The target is a DAHP synthase ferredoxin-like domain-containing protein from Prosthecochloris.

Target sequence, whose residues take no prefix: MGLENFIVQVNNRCSRQEFASIIDNVRKAGGEIVAQLPDQSTLIITIESSLKKQIEAMPLVELVGGIRIQPKPLRRIQVRQRSTQ

Starting antibody Fv, with heavy (H:) and light (L:) chains each numbered sequentially: VH: EVQLVESGGGLVQPGRSLRLSCTASGFTVGDRLMSWVRQAPGKGLEWVAEIKAKIYGGHTEYAESVKGRFTISRDDSKSIVYLQMNSLRTEDTALYYCTRIGQIDTEGYTIYLPYMDVWGKGTTVTVSS VL: DIQMTQSPSSVSASVGDRVTITCRASQSVSSYLNWYQQKPGKAPKLLIYAASALQSGVPSRFSGSGSGTDFTLTISSLQPEDFASYFCQQGYSTPYTFGGGTKVEME

Structure prediction before any mutation:
């Protein structure tokens, strides 16, 4: 038991308001939205693993599956060899 | 189209070395987690080694059965992943697959879908006297 | 290492049959469980990831369920192209490990 990362896929006919409601309910359950993918039907969340079934039971949620995430390194100013051409 | 093509397999004697190559096309190999998986004749699948994307330092990990004998590496300019196999044993006899681990990229995160989403056709290594 | 025990090792079945394959992990793998199909002479092909997510292009007759240690792959109505071997794989931690496989063959 503990925090785990999940991919959440919702019905692709889900309205923007319905999708926003799903996000809200994830947050109310104590979850964090890690990412919302451009397809407007997929979320990456972090939540207590014991609450996975609660997310699965939400209307329009079709899938909740385990994933791993890794933070990307901070962007750094790169010192580039100059081209004068 | 994404493809992986393995080469370099063959028949070798125990104690010898062999280098496998995996040529990747359709994606940037340095941006992905790459691995080798082997399948002994008539047997199941065994994960062998992995190499992380360049932004994560290219760190490697190995199955205990090959640690110290096998080395995974990558040449990003040629889009090739290698498996150097030293001190080969008869139990290393298998069909060797190059694989790519599934991922989704976001602005701040790499999200791993910890499955092999692309497989090559494999290259056969036979270790026998 | 996490051992994956897959059963049955083989199934004789006919087109139209419902086929169920199980996979048990020696310790919890949460939902990090994948299913692959492998036809003779071919590389494995991903069917299901994250225990129950269908990979793109996979027919809906395939379904997966389970979490923790016990997982199931179901083919609701077997088709001729489904005669193959099936493998589970845990993606929870390295070394990633595979079940021993289930061969689904024509009766």
């Amino acid at each position: 038991m503990g925090l785990e990362n999940f991919i959440v896929q919702v019905n692709n006919r889900c309205s923007r308001q319905e999708f926003a409601s799903i996000i809200d309910n994830v947050r109310k359950a104590g979850g964090e939205i890690v990412a919302q993918l451009p397809d407007q039907s997929t979320l990456i969340i972090t939540i207590e693993s014991s609450l996975k079934k609660q997310i699965e039971a939400m209307p329009l949620v079709e899938l909740v599956g385990g994933i791993r995430i890794q933070p990307k390194p901070l962007r750094r100013i790169q010192v580039r060899q100059r081209s004068t051409q | 189209e994404v493809q992986l093509v393995e080469s370099g397999g063959g028949l070798v004697q125990p104690g010898r070395s062999l280098r496998l190559s995996c040529t990747a096309s359709g994606f940037t190999v340095g941006d992905r987690l790459m691995s080798w998986v082997r399948q002994a004749p008539g047997k199941g699948l065994e994960w062998v080694a992995e190499i992380k994307a360049k932004i994560y330092g290219g760190h490697t990990e190995y199955a205990e059965s090959v640690k110290g004998r096998f080395t995974i590496s990558r040449d990003d300019s040629k889009s090739i992943v290698y498996l150097q196999m030293n001190s080969l044993r008869t139990e290393d006899t298998a069909l060797y697959y190059c694989t790519r681990i599934g991922q989704i990229d976001t602005e701040g995160y790499t999200i791993y879908l910890p499955y092999m989403d692309v497989w090559g056709k494999g290259t056969t290594v036979t270790v026998s006297s | 290492d996490i051992q994956m025990t897959q059963s049955p090792s083989s199934v004789s079945a006919s087109v139209g049959d419902r086929v169920t394959i199980t996979c048990r992990a020696s310790q919890s793998v949460s939902s990090y469980l994948n299913w692959y199909q492998q036809k003779p002479g071919k590389a494995p092909k991903l069917l299901i990831y994250a225990a129950s997510a269908l990979q793109s292009g996979v027919p809906s007759r395939f379904s997966g369920s389970g979490s923790g240690t016990d997982f199931t792959l179901t083919i609701s109505s077997l088709q001729p192209e489904d005669f193959a071997s099936y493998f589970c794989q845990q993606g929870y931690s390295t070394p990633y490990t595979f079940g021993g496989g289930t061969k689904v063959e024509m009766e």

Every structure and effect described here comes from a computed prediction of the interface, not from measurement.

## Design 1: H:Gly108 and H:Pro114

Two mutations in CDR-H3 come together, H:Gly108 to Leu and H:Pro114 to Met. The glycine backbone hydrogen-bonds to that of target Lys72, while the proline has no lasting contact.

The pair is predicted to improve binding over the start and becomes the incumbent, the design on which further mutations are made. H:Leu108 keeps the backbone bond and H:Met114 rests against Ile67 and Arg68, although H:Ile111 loses touch with Ile69. The methionine's packing may explain the gain, but neither mutation is tested alone.

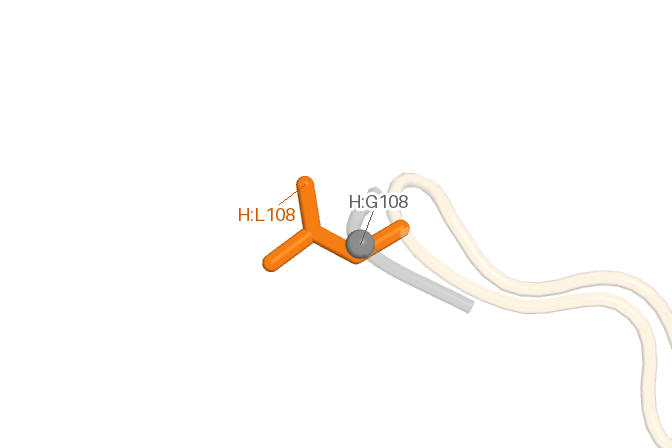
H:Gly108 to Leu, with the old residue gray and the new orange; target residues, blue in other close-ups, are too distant to appear. In every panel, a dashed line is a polar contact in that particular model; some don't hold up in repeat predictions, and the text doesn't count them.

## Design 2: H:Thr110

H:Thr110 to Tyr alters a CDR-H3 residue whose backbone pairs with that of Gln70.

This is predicted to impair binding severely, and the incumbent stands. No reliable pose emerges, so new contacts cannot be read. Possibly a bulky ring does not fit where the two backbones run so close.

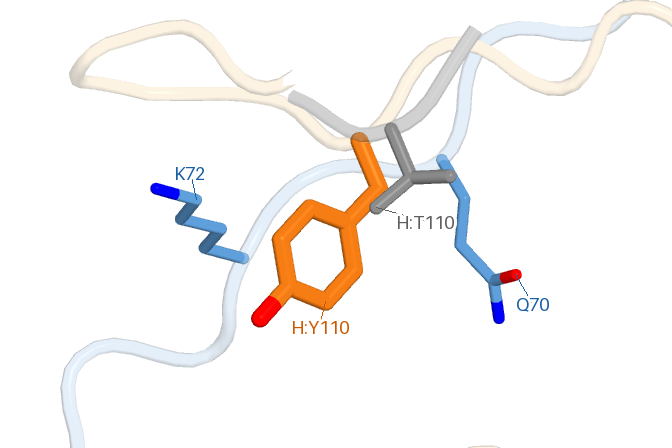
H:Thr110 to Tyr, beside target Gln70 and Lys72.

## Design 3: H:Tyr56 and H:Leu108

H:Tyr56 to Leu is combined with H:Leu108 to Asp. The CDR-H2 tyrosine lies along Gln70 through Pro73 and hydrogen-bonds to the Gln70 backbone; the leucine pairs with Lys72 through its main chain.

The combination is predicted to impair binding greatly and is dropped. H:Leu56 reaches only Gln70, and H:Tyr112 loses its hydrogen bond to that residue, though L:Tyr49 picks up Ile7. H:Asp108 retains the backbone pairing. Losing the tyrosine's broad surface is a likely cause, but the new charge could also contribute.

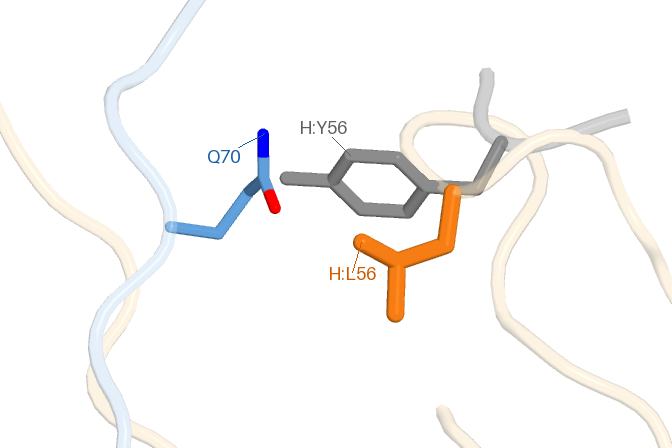
H:Tyr56 to Leu near target Gln70, with the old binder laid onto the new pose.

## Design 4: L:Tyr32

In CDR-L1, L:Tyr32 to Leu replaces a residue that sits against Gly66 and Ile67 and hydrogen-bonds to the Ile67 backbone.

The mutation is predicted to improve binding and joins the incumbent. Leucine touches the same residues without the hydrogen bond. Elsewhere, H:Asp105 stops packing against Lys72 and H:Tyr112 loses its bond to Gln70. These losses do not explain the gain; perhaps a smaller side chain fits more easily against the target backbone.

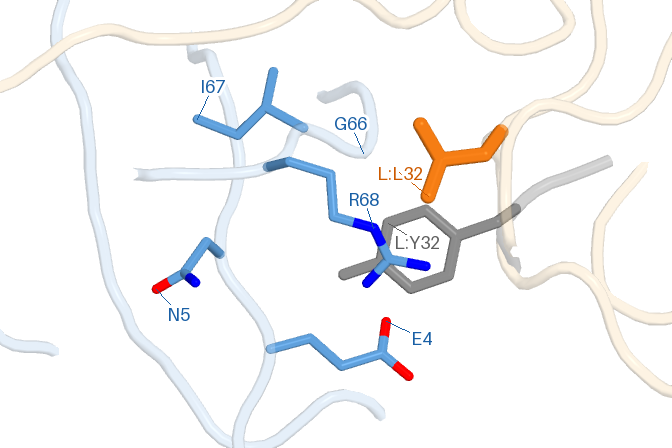
L:Tyr32 to Leu, among target Glu4, Asn5, Gly66, Ile67 and Arg68.

## Design 5: H:Lys52

H:Lys52 to Glu reverses the charge of a CDR-H2 residue that only grazes Gln70.

The reversal is predicted to impair binding, so lysine stays. Glutamate makes the same marginal contact, leaving no obvious structural cause. Charges act over a distance, so a less favorable electrostatic environment is one possibility.

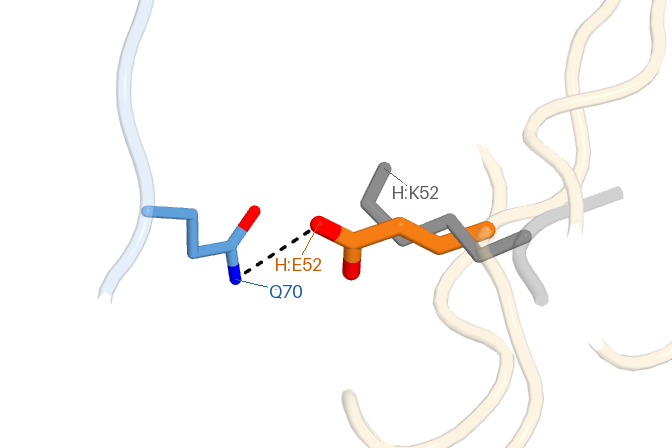
H:Lys52 to Glu, beside target Gln70.

## Design 6: H:Glu107

H:Glu107 to Asn removes a charge from CDR-H3, at a position that just brushes Lys72.

Predicted binding is essentially unchanged, and the incumbent is kept. Asparagine touches Lys72 just as lightly, suggesting that the acid contributes little here.

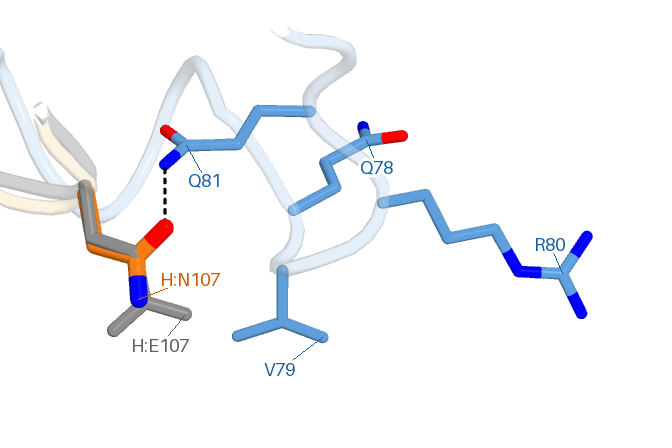
H:Glu107 to Asn, with target Gln78, Val79, Arg80 and Gln81.

## Design 7: L:Val29 and L:Ala53

L:Val29 to Ile in CDR-L1 accompanies L:Ala53 to Gly in CDR-L2. The valine has no persistent target contact, and the alanine rests on Leu63.

Together they are predicted to improve binding, and both are carried forward. L:Ile29 still makes no stable contact, and L:Gly53 only skims Leu63, which now meets the framework residue L:Tyr49. Removing the methyl group may make room for that ring, or isoleucine may settle its own loop; the effects cannot be separated.

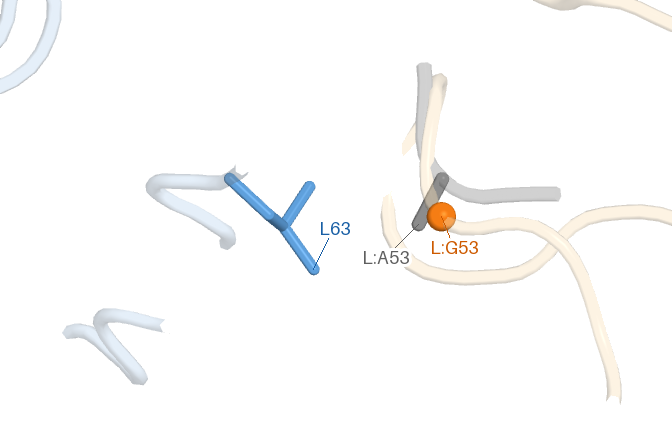
L:Ala53 to Gly, next to target Leu63.

## Design 8: L:Ser31

L:Ser31 to Asp changes a CDR-L1 residue in faint contact with target Lys52, Gly65 and Gly66.

Aspartate is predicted to improve binding, giving a new incumbent. It forms a salt bridge with Lys52 on a target helix, packs against Gly65 and hydrogen-bonds to the Gly66 backbone. Placing an acid beside the lysine probably outweighs the bond lost between L:Ser30 and Glu4.

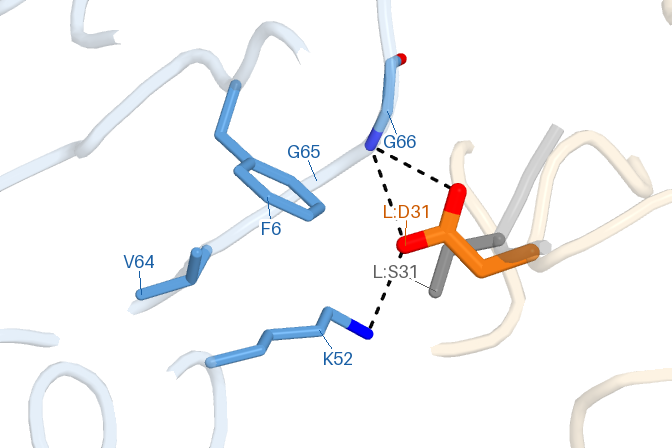
L:Ser31 to Asp, among target Phe6, Lys52, Val64, Gly65 and Gly66.

## Design 9: H:Ile55 and L:Tyr92

The mutations are H:Ile55 to Ala in CDR-H2 and L:Tyr92 to Arg in CDR-L3. The isoleucine leans on Lys72 and Pro73, and the tyrosine's backbone hydrogen-bonds to Arg68.

This pairing is predicted to impair binding and is set aside. H:Ala55 keeps only Pro73, and L:Arg92 hardly reaches Arg68, which bonds to L:Tyr96 instead. Lys72 gains packing from H:Asp105 but loses it from H:Tyr56. Reduced nonpolar contact, repulsion between the arginines, or both could be responsible.

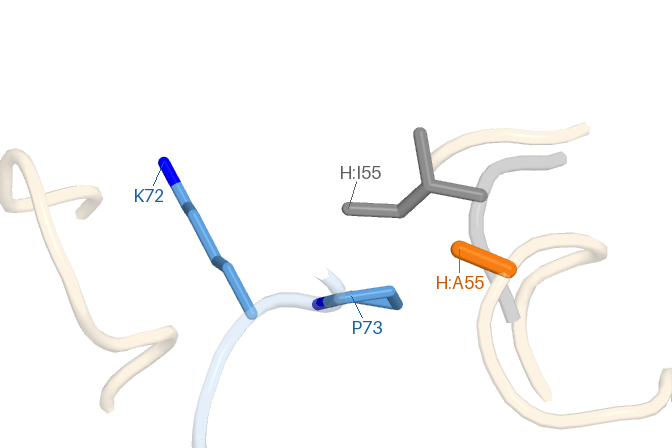
H:Ile55 to Ala, beside target Lys72 and Pro73.

## Design 10: H:Leu108 and H:Tyr112

H:Leu108 to Phe comes with H:Tyr112 to Asn. The old residues pair backbone to backbone with Lys72 and Arg68 respectively, and the tyrosine also lies against Gln70.

Binding is predicted to stay about level, so neither is adopted. Both backbone bonds survive, and H:Asn112 packs against Arg68 in place of Gln70. These positions seem to work largely through their main chain.

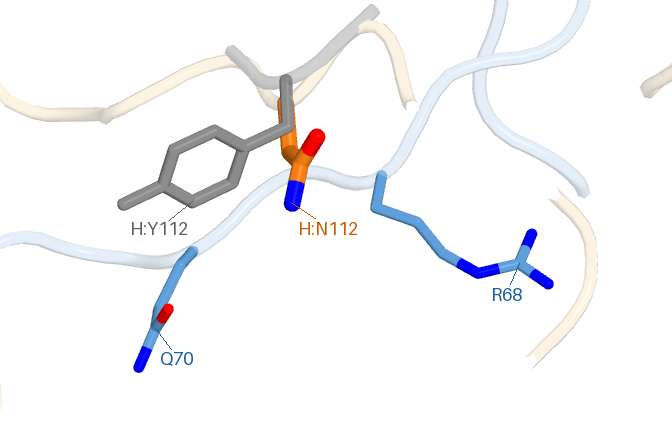
H:Tyr112 to Asn, with target Arg68 and Gln70.

## Design 11: H:Thr106

H:Thr106 to Val swaps a hydroxyl for a methyl group in CDR-H3. The threonine nestles against Ala35 and Leu37 while its backbone bonds to Lys72.

The prediction shows no real change in binding, and threonine remains. Valine reproduces these contacts, suggesting that the shared branched shape matters more than the hydroxyl.

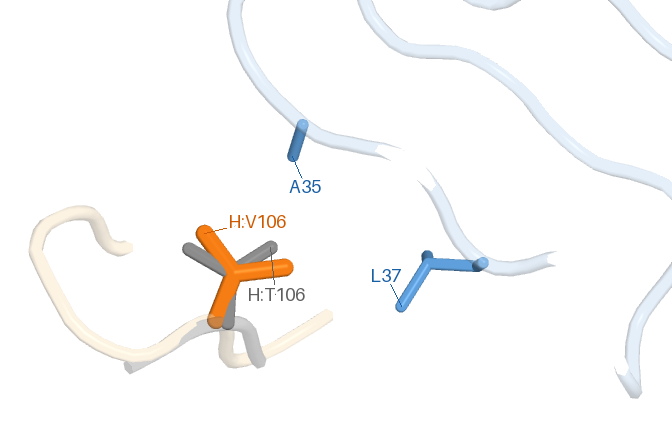
H:Thr106 to Val, against target Ala35 and Leu37.

## Design 12: H:Ile55 and H:Tyr56

H:Ile55 to Val and H:Tyr56 to Pro change neighbors that together cover Gln70 through Pro73. The tyrosine also hydrogen-bonds to the backbones of Gln70 and Pro71.

These mutations are predicted to impair binding, leaving the incumbent in place. H:Val55 touches only Pro73 and H:Pro56 only Gln70, while H:Asp105 gains packing against Lys72. The smaller footprint and missing hydrogen bonds probably account for the decline, and proline may also distort the loop.

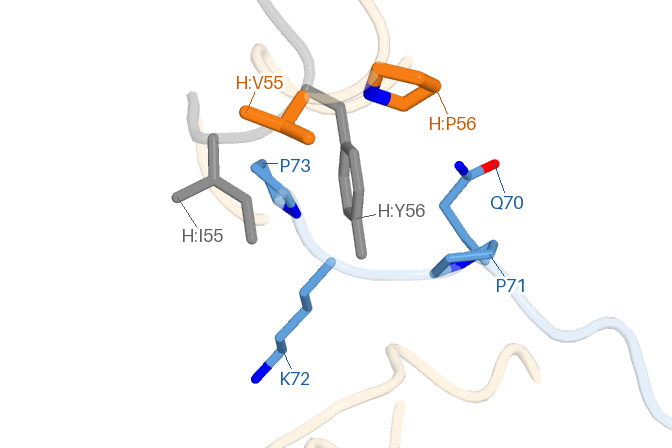
H:Tyr56 to Pro and H:Ile55 to Val, along target Gln70, Pro71, Lys72 and Pro73.

## Design 13: H:Tyr109 and H:Leu113

Within CDR-H3, H:Tyr109 to Ile is paired with H:Leu113 to Tyr. The original tyrosine spans Val34, Ile69 and Pro71, whereas the leucine has only glancing contact with Ile7 and Ile67.

The design is predicted to impair binding sharply and is discarded. H:Ile109 holds only Ile69, and H:Tyr113 settles against Ile7. Some contacts appear elsewhere, but H:Thr106 loses Ala35, H:Ile111 loses Ile69 and L:Asp31 loses Gly65. Isoleucine may be too small to cover the hydrophobic patch, or the new ring may displace the loop.

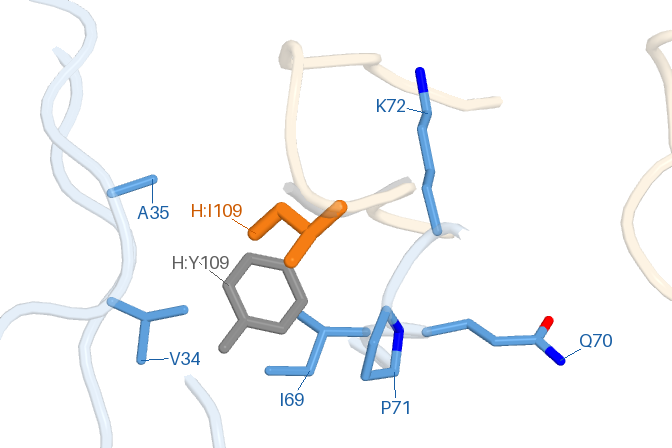
H:Tyr109 to Ile, with target Val34, Ala35 and Ile69 through Lys72.

## Design 14: H:Ile55 and L:Asp31

H:Ile55 to Ala now comes with L:Asp31 to Ser. The isoleucine contacts Lys72 and Pro73; the aspartate engages target Lys52, Gly65 and Gly66.

A large impairment of binding is predicted, and the incumbent holds. Serine offers Lys52 a hydrogen bond in place of the salt bridge and loses the Gly66 bond. Alanine lets go of Lys72, and neighboring H:Tyr56 loses its bonds to the target backbone. Weakening two separate sites likely costs more than the scattered new contacts, such as H:Ile104 with Leu37, can repay.

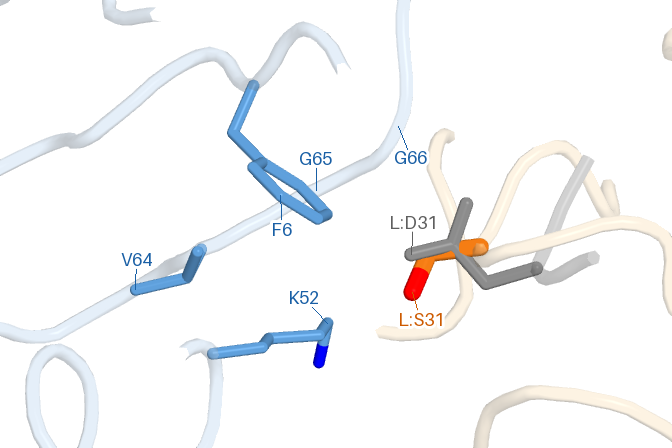
L:Asp31 to Ser, among target Phe6, Lys52, Val64, Gly65 and Gly66.

## Design 15: L:Tyr92

L:Tyr92 to Phe removes the hydroxyl from a residue that bonds to Arg68 through its backbone.

The effect on predicted binding is negligible, so tyrosine is retained. Phenylalanine preserves the bond, as one would expect when the hydroxyl takes no part in it.

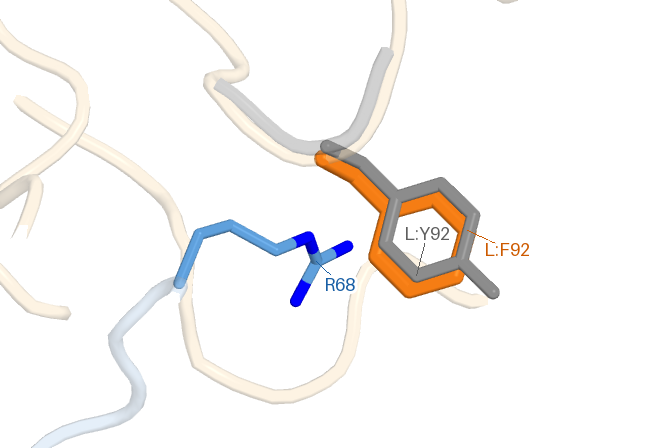
L:Tyr92 to Phe, near target Arg68.

## Design 16: H:Ile55

H:Ile55 to Met puts a flexible, unbranched chain where isoleucine meets Lys72 and Pro73.

Modelled binding hardly moves, and the incumbent stays. Methionine covers the same residues, so branching appears unnecessary here.

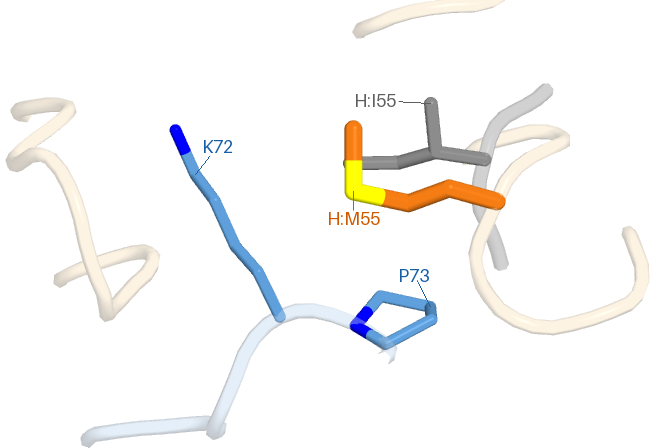
H:Ile55 to Met, beside target Lys72 and Pro73.

## Design 17: H:Ile55

H:Ile55 to Leu substitutes an isomer for the side chain resting on Lys72 and Pro73.

This is predicted to leave binding much the same and is not kept. Leucine maintains both contacts. The proline ring and the lysine's hydrocarbon stem seem to accept various nonpolar partners of this size.

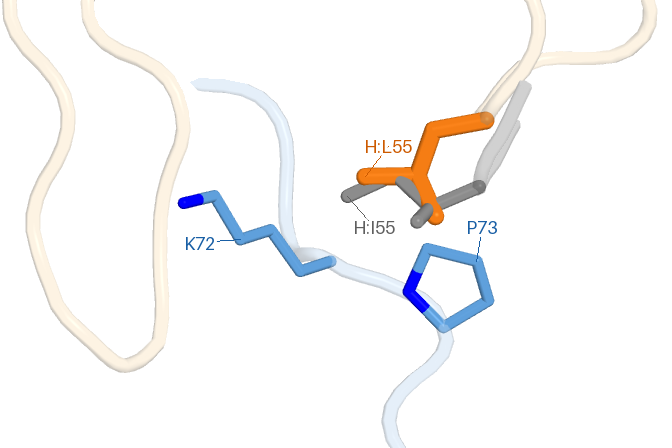
H:Ile55 to Leu, beside target Lys72 and Pro73.

## Design 18: H:Ile55 and H:Thr106

H:Ile55 to Phe is made alongside H:Thr106 to Asn. The isoleucine lies against Lys72 and Pro73, and the threonine against Ala35 and Leu37.

The pair is predicted to impair binding substantially and is rejected. H:Phe55 extends its reach to Arg75, while H:Asn106 keeps the backbone bond to Lys72 but leaves Ala35 and Leu37. Despite some added packing elsewhere, H:Tyr56 loses its bond to Pro71 and H:Ile111 loses Ile69. A polar amide may suit the nonpolar patch poorly, and the larger ring may disturb its neighbor.

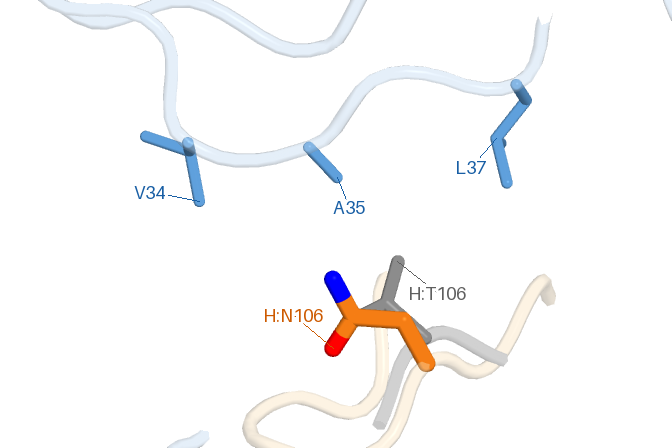
H:Thr106 to Asn, with target Val34, Ala35 and Leu37.

## What the target wants

The best overall is Design 8, which has a confidently modelled interface and is predicted to improve binding greatly over the start. It carries H:Gly108 to Leu, H:Pro114 to Met, L:Val29 to Ile, L:Ser31 to Asp, L:Tyr32 to Leu and L:Ala53 to Gly.

Its sequence is: VH: EVQLVESGGGLVQPGRSLRLSCTASGFTVGDRLMSWVRQAPGKGLEWVAEIKAKIYGGHTEYAESVKGRFTISRDDSKSIVYLQMNSLRTEDTALYYCTRIGQIDTELYTIYLMYMDVWGKGTTVTVSS VL: DIQMTQSPSSVSASVGDRVTITCRASQSISDLLNWYQQKPGKAPKLLIYAASGLQSGVPSRFSGSGSGTDFTLTISSLQPEDFASYFCQQGYSTPYTFGGGTKVEME

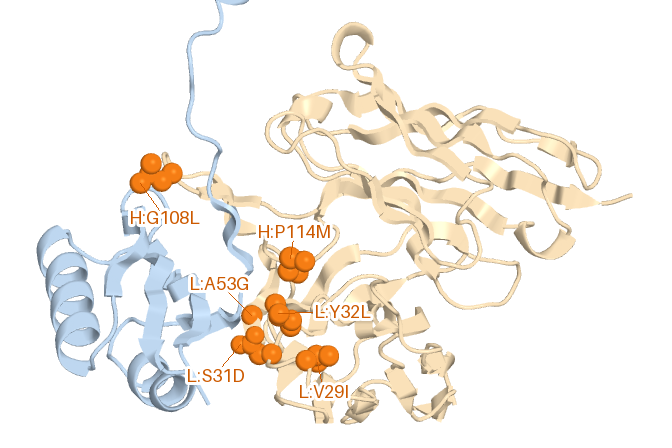
The final complex, with the target pale blue, the binder pale orange and side chains that differ from the start as orange spheres.

The predictions favor a CDR-H3 that runs along the target's Arg68 to Lys72 segment, pairing with it through the backbones of H:Leu108, H:Thr110 and H:Tyr112. Around this pairing they favor nonpolar packing: threonine or valine at H:106 against Ala35 and Leu37, the H:Tyr109 ring across Val34, Ile69 and Pro71, and H:Met114 beside Arg68. H:Ile111 against Ile44, Ile67 and Ile69, and the salt bridge from H:Asp105 to Lys72, also feature, though neither residue is mutated.

On one flank, the predictions favor tyrosine at H:56 and a medium-sized hydrophobic residue (Ile, Leu or Met) at H:55. On the other, they favor aspartate at L:31 facing target Lys52, and leucine over tyrosine at L:32 beside Gly66. Each of these light-chain preferences is supported by a single mutation.

The predictions argue against tyrosine at H:110 and glutamate at H:52. With less certainty, because the evidence comes from paired mutations, they also discourage shrinking H:Ile55, removing the rings of H:Tyr56 or H:Tyr109, and placing asparagine at H:106 or arginine at L:92.